The antibody covers a mostly helical surface of a DUF6922 domain-containing protein from Bacteroidota. Aromatic and small aliphatic side chains form a hydrophobic patch, bordered by arginines and by loops carrying aspartates. All the structures and binding outcomes here come from computation, and none has been measured.

Target sequence: MGHKEKPVFEKRIFWDVHFENLDYDAKAKFVIERVFERGDVPDIRNCRRYYGDEKISEVLLNAKFLPETRMYFAAAVIDKPITEFRCYKLRQSNPELFPY

Starting Fv: VH: QITLKESGPTLVKPTQTLTLTCSFSGFSLSSSMVGVGWIRQPPGKALEWLALILADDIKFHTTSLKTRLTISKDTSKNQVVLTMTNMDPVDTATYYCARSVLFLDSFSFVLDIWGQGTTVTVSS VL: ELVLTQPPSVSAAPGQKVTISCSGSSSNVVDYIVSWYQQLPGTAPKLLIYDDDERLSGIPDRFSGSKSGTSATLGITGLQTGDEADYYCGTFEIDKFGFVFGGGTELTVL

Modelled complex:
Amino acid sequence: MGHKEKPVFEKRIFWDVHFENLDYDAKAKFVIERVFERGDVPDIRNCRRYYGDEKISEVLLNAKFLPETRMYFAAAVIDKPITEFRCYKLRQSNPELFPY
Amino acid sequence: QITLKESGPTLVKPTQTLTLTCSFSGFSLSSSMVGVGWIRQPPGKALEWLALILADDIKFHTTSLKTRLTISKDTSKNQVVLTMTNMDPVDTATYYCARSVLFLDSFSFVLDIWGQGTTVTVSS
Amino acid sequence: ELVLTQPPSVSAAPGQKVTISCSGSSSNVVDYIVSWYQQLPGTAPKLLIYDDDERLSGIPDRFSGSKSGTSATLGITGLQTGDEADYYCGTFEIDKFGFVFGGGTELTVL
């Protein structure tokens, strides 16, 4: 049983927090949502390695917002129908609030 | 055994609309992890991605040709159709369809199985 | 706009090793995952390497992939005349939901 290594993410996608103090366990929902919203493939890969598929699926299905391409990419990554996504349902009900 | 095959006209006149069909077998478009893409290659030139269609009618087109391209599928026939309007001699190329898959270890789509291609010449 | 740059051609004798580079429009290849395709003369492309360095099932181990922060590299050892082909690097861009290919490299086995 070894220590779980910190995930490696681009600092630039966490511009609005103190990056060096980011608690990846206490703030898992925020980190997962931000990585899928703005990260590159290596960030997403490292996110999966750290949190695991079950946690990522739970978070992404309940996310209120993802950009359109990121929403469809998330559906592929967790292998769920787009209709199960909260953000997809919100877009269908409120199209004027989601210009992208 | 996974296969894809392109079909359509080999000669098209300028301004006409090209319609190409990709007939595939050995897989289905039932998951967002799997799709069919179209790629073209002008004679002696590099590969150019054109469009991608996934399950649930999710589809994307290369930005430069977006207004000229339409991609659709018929899951009952295992076919994907690409339509390209206003053909020009510069669109002369070999057109390929290919299966796209998300490999779970990398979270990256790749084009893992390709059709043989169909050569389309745009000429008066 | 992402552009993948490859040398236009490389050559080596049978039995030797060759490498083919692929660099992005930025100097930092670490931002994307690279795949490699072989296109034998008159044929469709064929996937060789995915996830930077993973060989597709059935691809001989004399084909290898690697990546540094500045470029990705396809290596081919024990060159055979049947390896004469065009080689393309490629990647998937999430925000465009689409594929980008390099310009291709013509390998000649002399």

Numbering is sequential along each chain. Antibody residues are marked heavy or light, and all others belong to the target. At the start, both third hypervariable loops and the second heavy loop cover Tyr72, Phe73, Ala76 and Val77. The first heavy loop reaches Asp79, while light Asp51 and light Asp95 pair with Arg45 and Arg70, respectively.

## Round 1: heavy 106 and 107

Built from the starting design, heavy p.Ser106Met + p.Phe107Trp is predicted to be much the weaker binder. Originally, heavy Ser106 grazes Val41 and Arg45, and heavy Phe107 lies against Ile44, Arg45, Arg48 and Val77. The variant cannot be placed reliably, so crowding by two larger side chains is only a guess. Neither swap is kept.

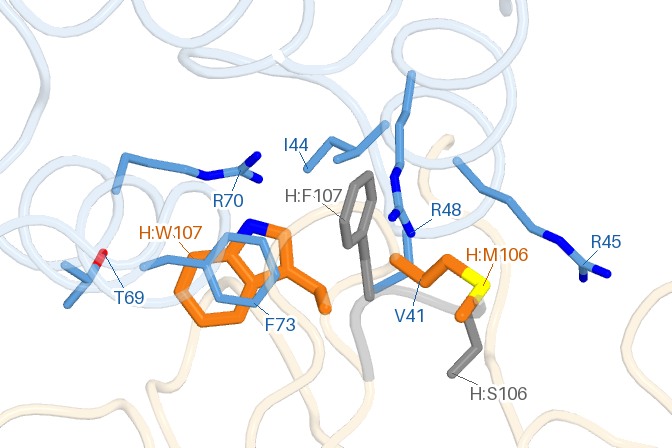
Heavy p.Ser106Met + p.Phe107Trp is overlaid on the earlier pose near Ile44, Arg45 and Arg48, with old side chains gray, new ones orange and target residues blue. Only one of the repeated predictions is pictured each time, with dashes for its possible hydrogen bonds; only those that persist from model to model count as bonds in the text.

## Round 2: heavy 107

The modeled complex suggests that heavy p.Phe107Ser greatly tightens binding over the start. Serine gives up the ring's contacts with Ile44 and Val77, stays against Arg45 and hydrogen-bonds to Arg48. Elsewhere, heavy Ser32 gains a hydrogen bond to the Lys80 backbone. A small polar group probably suits these arginines better than a bulky ring. This becomes the best design so far.

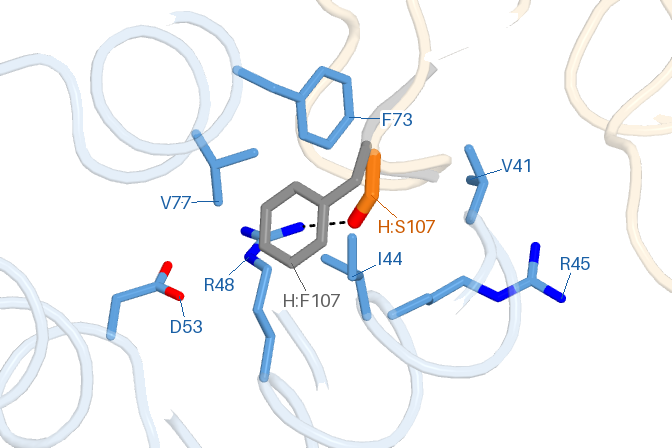
Heavy p.Phe107Ser is shown with Ile44, Arg45, Arg48 and Val77.

## Round 3: heavy 33 and 104

With heavy p.Met33Arg + p.Leu104Pro added, the complex is predicted to form more readily. Heavy Arg33 keeps methionine's contacts with Ala76 and Asp79, adding a salt bridge to Asp53 and hydrogen bonds to the Ala76 and Val77 backbone. Carbonyls near a helix end are good partners for arginine, which may offset the nearby charge of Arg48. Heavy Pro104 retains leucine's backbone bond to Arg48. Either swap could be responsible, and both are carried forward.

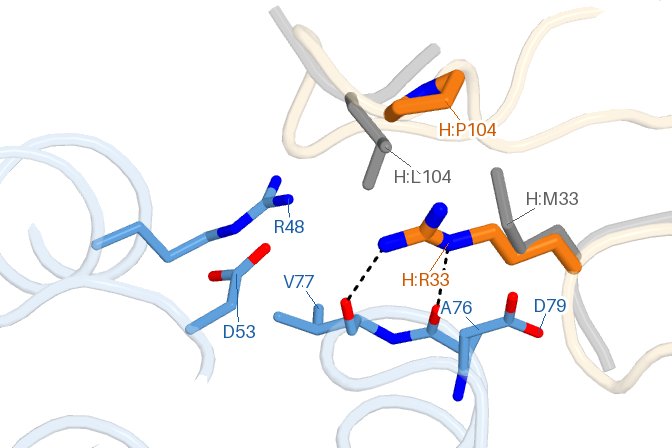
Heavy p.Met33Arg + p.Leu104Pro is shown with Arg48, Asp53, Ala76, Val77 and Asp79.

## Round 4: heavy 104 and light 95

Computed against the best design so far, heavy p.Pro104Asn + light p.Asp95Ser is negative for binding and is dropped. Heavy Asn104 preserves the backbone bond to Arg48, but light Ser95 forfeits the Arg70 salt bridge and only brushes Thr69. Leaving Arg70 without this polar partner may be the cost, though heavy Phe60 and heavy Leu102 also lose some packing.

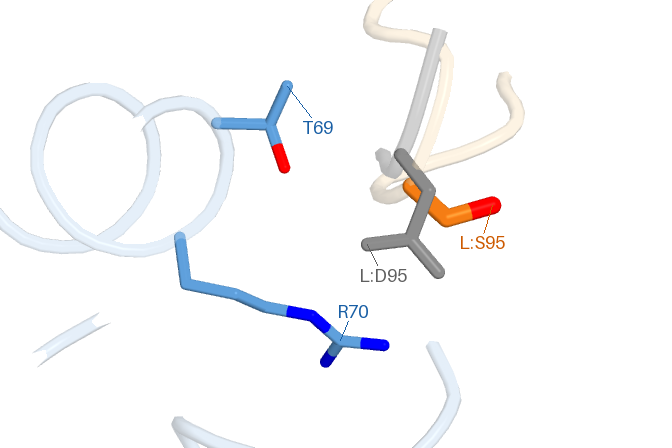
Light p.Asp95Ser is shown beside Thr69 and Arg70.

## Round 5: heavy 33 and 109, light 51

Think of heavy p.Arg33Tyr + heavy p.Phe109Leu + light p.Asp51Arg as a large downgrade in predicted binding. No dependable pose emerges, so we have only the old contacts to reason from. The swaps remove the heavy Arg33 network, shrink the side chain covering Phe73 and Ala76, and turn an acidic partner of Arg45 positive. Any of these could hurt, and none is retained.

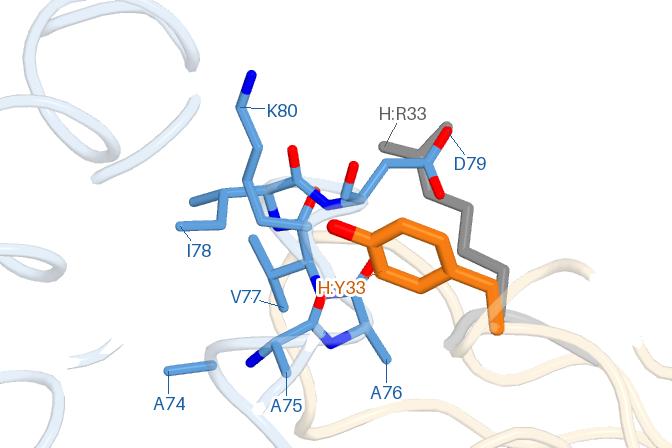
Heavy p.Arg33Tyr is overlaid on the earlier pose near Ala76, Val77 and Asp79.

## Round 6: heavy 33 and 58

In the heavy p.Arg33Phe + p.Ile58Trp variant, predicted recognition of the target is far poorer. Heavy Phe33 leaves arginine's site for Arg70 and Phe73, while heavy Trp58 meets Val77 instead of Tyr72 and Ile82. Such different partners imply that the antibody has shifted, perhaps from added bulk or lost hydrogen bonds. The round 3 design stands.

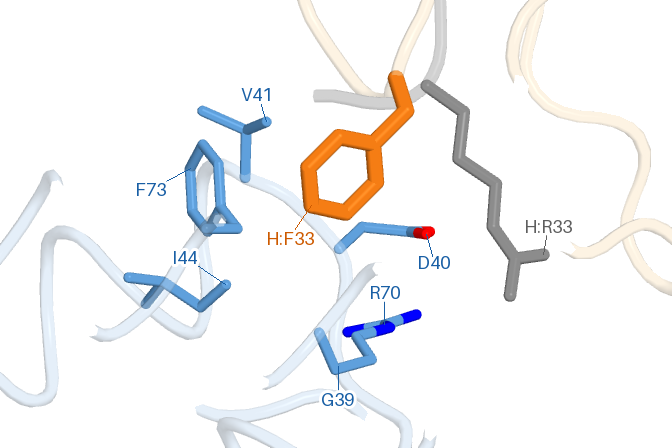
Heavy p.Arg33Phe is shown near Arg70 and Phe73, with the old binder overlaid on the new pose.

## Round 7: heavy 31 and 32, light 92

Built from the best design so far, heavy p.Ser31Ile + heavy p.Ser32Gly + light p.Phe92Trp is predicted to bind far more weakly and is set aside. The two serines lose their hydrogen bonds to Asp79 and the Lys80 backbone, while light Trp92 still meets Phe73. The missing hydroxyls are a plausible cause, although the larger ring cannot be cleared of blame.

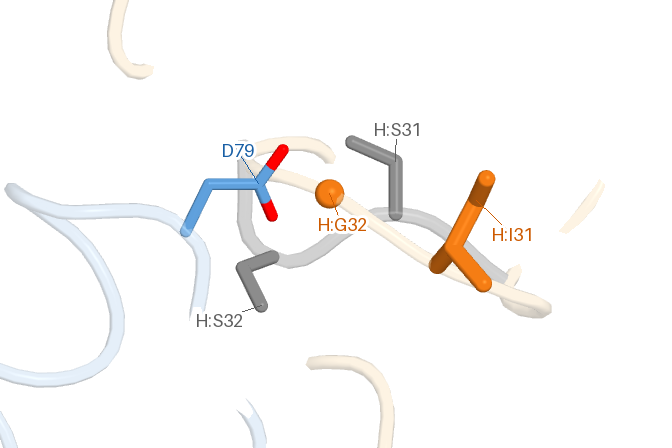
Heavy p.Ser31Ile + p.Ser32Gly is shown near Asp79, with the old binder overlaid on the new pose.

## Round 8: heavy 33, light 30 and 97

The modeled complex suggests that heavy p.Arg33Asn + light p.Val30Leu + light p.Phe97Thr greatly loosens binding. Heavy Asn33 reaches only Ala76, and light Thr97 has no stable contact where phenylalanine covers Thr69, Tyr72 and Phe73. Light Leu30, like valine, merely skims the target. Shortening two well-connected side chains probably explains the loss, and the swaps are discarded.

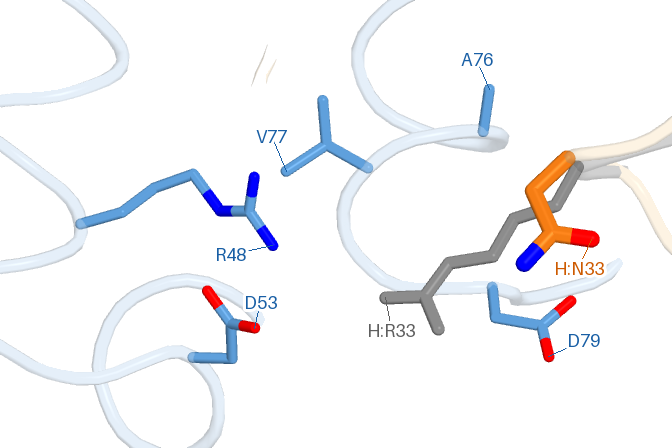
Heavy p.Arg33Asn is shown with Asp53, Ala76, Val77 and Asp79.

## Round 9: heavy 32 and 60

With heavy p.Ser32Pro + p.Phe60Leu, the complex is expected to form about as readily. Heavy Pro32 exchanges the hydrogen bond to Lys80 for broader packing across Ala75, Ala76, Asp79 and Lys80. Heavy Leu60 holds Tyr72 but releases Thr69. Gains and losses may cancel, and the round 3 design stays.

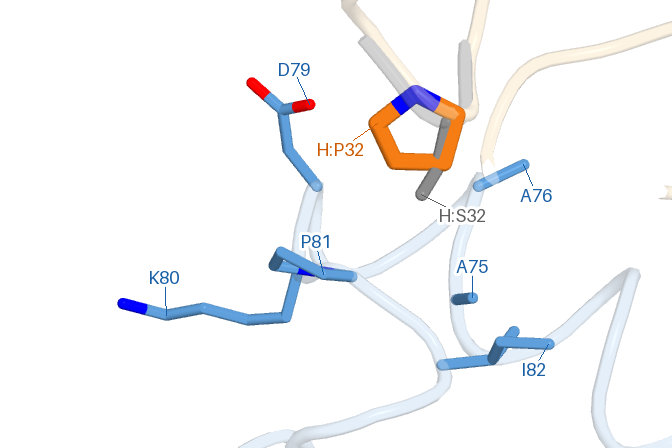
Heavy p.Ser32Pro is shown with Ala75, Ala76, Asp79 and Lys80.

## Round 10: heavy 104

Computed against the best design so far, heavy p.Pro104Arg is essentially flat for binding and is not adopted. Arginine makes the same backbone bond to Arg48 as leucine, proline and asparagine, suggesting that the side chain matters little. The bridge from heavy Arg33 to Asp53 disappears without evident cost.

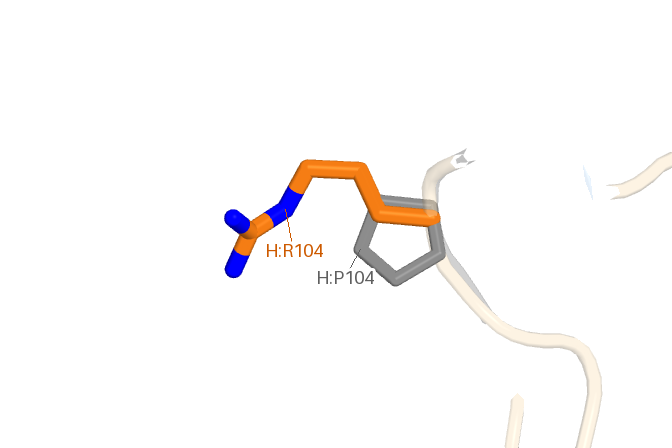
Heavy p.Pro104Arg is shown with no target residue near enough to draw.

## Round 11: heavy 56, light 31 and 33

Think of heavy p.Asp56Met + light p.Asp31Lys + light p.Ile33Phe as an upgrade in predicted binding. Light Asp31 sits near the like charges of Glu10 and Asp40, whereas lysine rests against Asp40, presumably relieving repulsion. Heavy Met56 offers Ile82 a more hydrophobic neighbor, and light Phe33 keeps isoleucine's contacts with Val41, Pro42 and Arg45. Their contributions cannot be separated, and all three enter the best design so far.

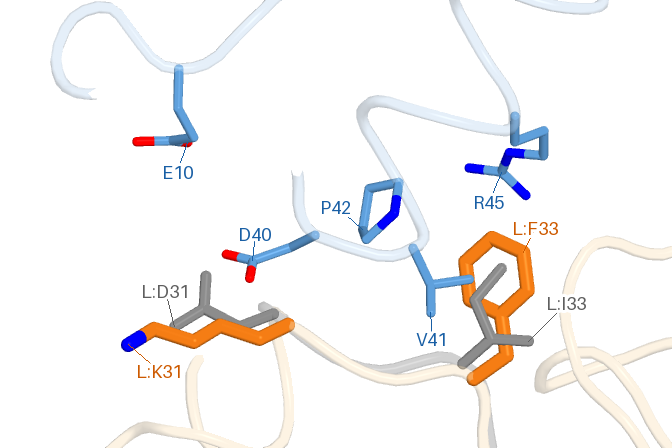
Light p.Asp31Lys + p.Ile33Phe is shown with Glu10, Asp40, Val41, Pro42 and Arg45.

## Round 12: light 95

In the light p.Asp95Asn variant, predicted recognition is about unchanged. The salt bridge to Arg70 becomes a hydrogen bond, and a backbone hydrogen bond with Thr69 appears. A neutral polar partner for Arg70 therefore seems sufficient, but the design keeps aspartate.

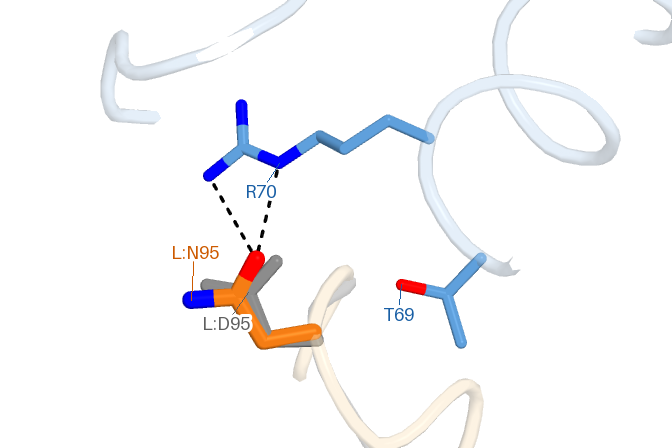
Light p.Asp95Asn is shown beside Thr69 and Arg70.

## Round 13: heavy 31, 32 and 102

Built from the round 11 design, heavy p.Ser31Gln + p.Ser32Gly + p.Leu102Arg is predicted to be the weaker binder and is dropped. Both serine hydrogen bonds vanish again. Heavy Arg102 keeps leucine's packing on Ala76 and Val77, bonds to their backbone and pairs with Asp79, but sits near Arg48. Heavy Arg33 loses those same backbone bonds, so the two antibody arginines may be competing for one site.

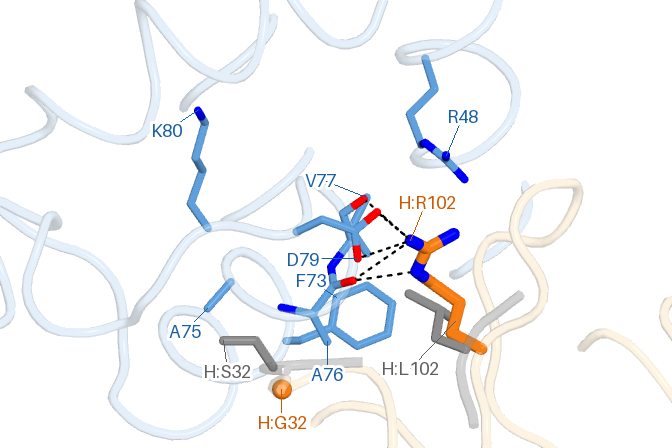
Heavy p.Ser32Gly + p.Leu102Arg is shown with Arg48, Ala76, Val77 and Asp79.

## Round 14: heavy 60

The modeled complex suggests that heavy p.Phe60His leaves binding about the same. Phenylalanine rests on Tyr72, while histidine only grazes it, along with Glu68 and Thr69. Close packing here appears dispensable, and the best design so far is unchanged.

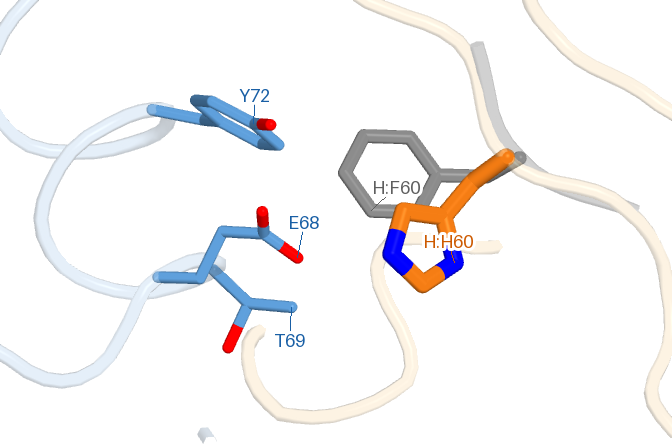
Heavy p.Phe60His is shown with Glu68, Thr69 and Tyr72.

## Round 15: heavy 58 and 102, light 94

With heavy p.Ile58Trp + heavy p.Leu102Glu + light p.Ile94Phe, the complex is predicted to form far less readily. Heavy Trp58 retains Tyr72 and Ile82, and light Phe94 adds Asp40 and Ile44 to isoleucine's contacts. Heavy Glu102 gains a salt bridge to Arg48 but abandons Ala76 and Val77. Uncovering that hydrophobic pair may be costly, though the contacts alone do not explain so large a drop. None of the swaps is kept.

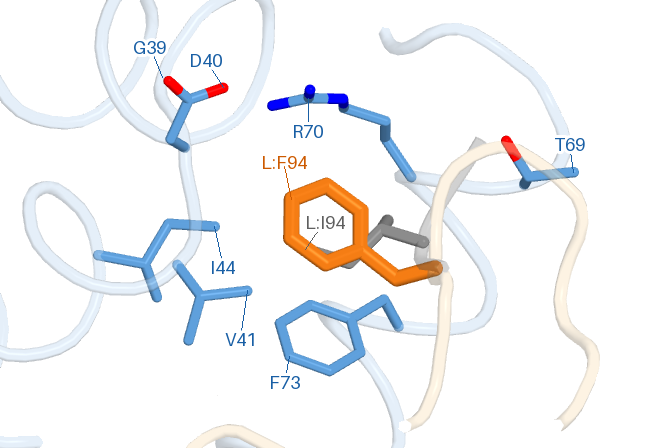
Light p.Ile94Phe is shown with Asp40, Val41, Ile44, Arg70 and Phe73.

## What the target wants

The best design overall comes from round 11, with a confidently modeled interface and far better predicted binding than the start. It carries heavy p.Met33Arg + p.Asp56Met + p.Leu104Pro + p.Phe107Ser and light p.Asp31Lys + p.Ile33Phe.

Final Fv: VH: QITLKESGPTLVKPTQTLTLTCSFSGFSLSSSRVGVGWIRQPPGKALEWLALILAMDIKFHTTSLKTRLTISKDTSKNQVVLTMTNMDPVDTATYYCARSVLFPDSSSFVLDIWGQGTTVTVSS VL: ELVLTQPPSVSAAPGQKVTISCSGSSSNVVKYFVSWYQQLPGTAPKLLIYDDDERLSGIPDRFSGSKSGTSATLGITGLQTGDEADYYCGTFEIDKFGFVFGGGTELTVL

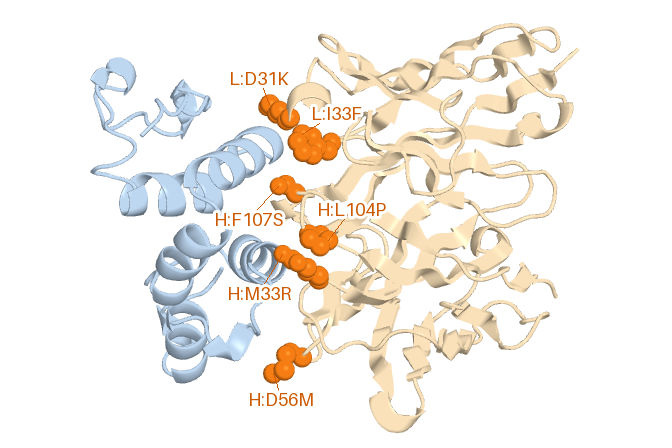
The final complex is shown with the target pale blue, the antibody pale orange and side chains that differ from the start as orange spheres.

The predictions favor a hydrophobic center with a carefully matched polar rim. The clearest preference, and the only gain isolated by a single swap, is for a small polar residue at heavy 107, beside Arg45 and Arg48. Combined swaps point to arginine at heavy 33 for the Ala76 and Val77 backbone, serine at heavy 31 for Asp79, and lysine at light 31 near Asp40. In the center, the favored design keeps heavy Leu102, heavy Phe109, light Phe92, light Ile94 and light Phe97 over the helix bearing Phe73. Further out, it places nonpolar residues at heavy 56, heavy 58 and light 33.

There appears to be latitude at heavy 60 and heavy 104, for serine or proline at heavy 32, and for aspartate or asparagine at light 95. With the caution that these swaps all come in combinations, the predictions disfavor replacing heavy Arg33, glycine at heavy 32, charge at heavy 102, tryptophan at heavy 58 or heavy 107, and a positive charge at light 51 facing Arg45.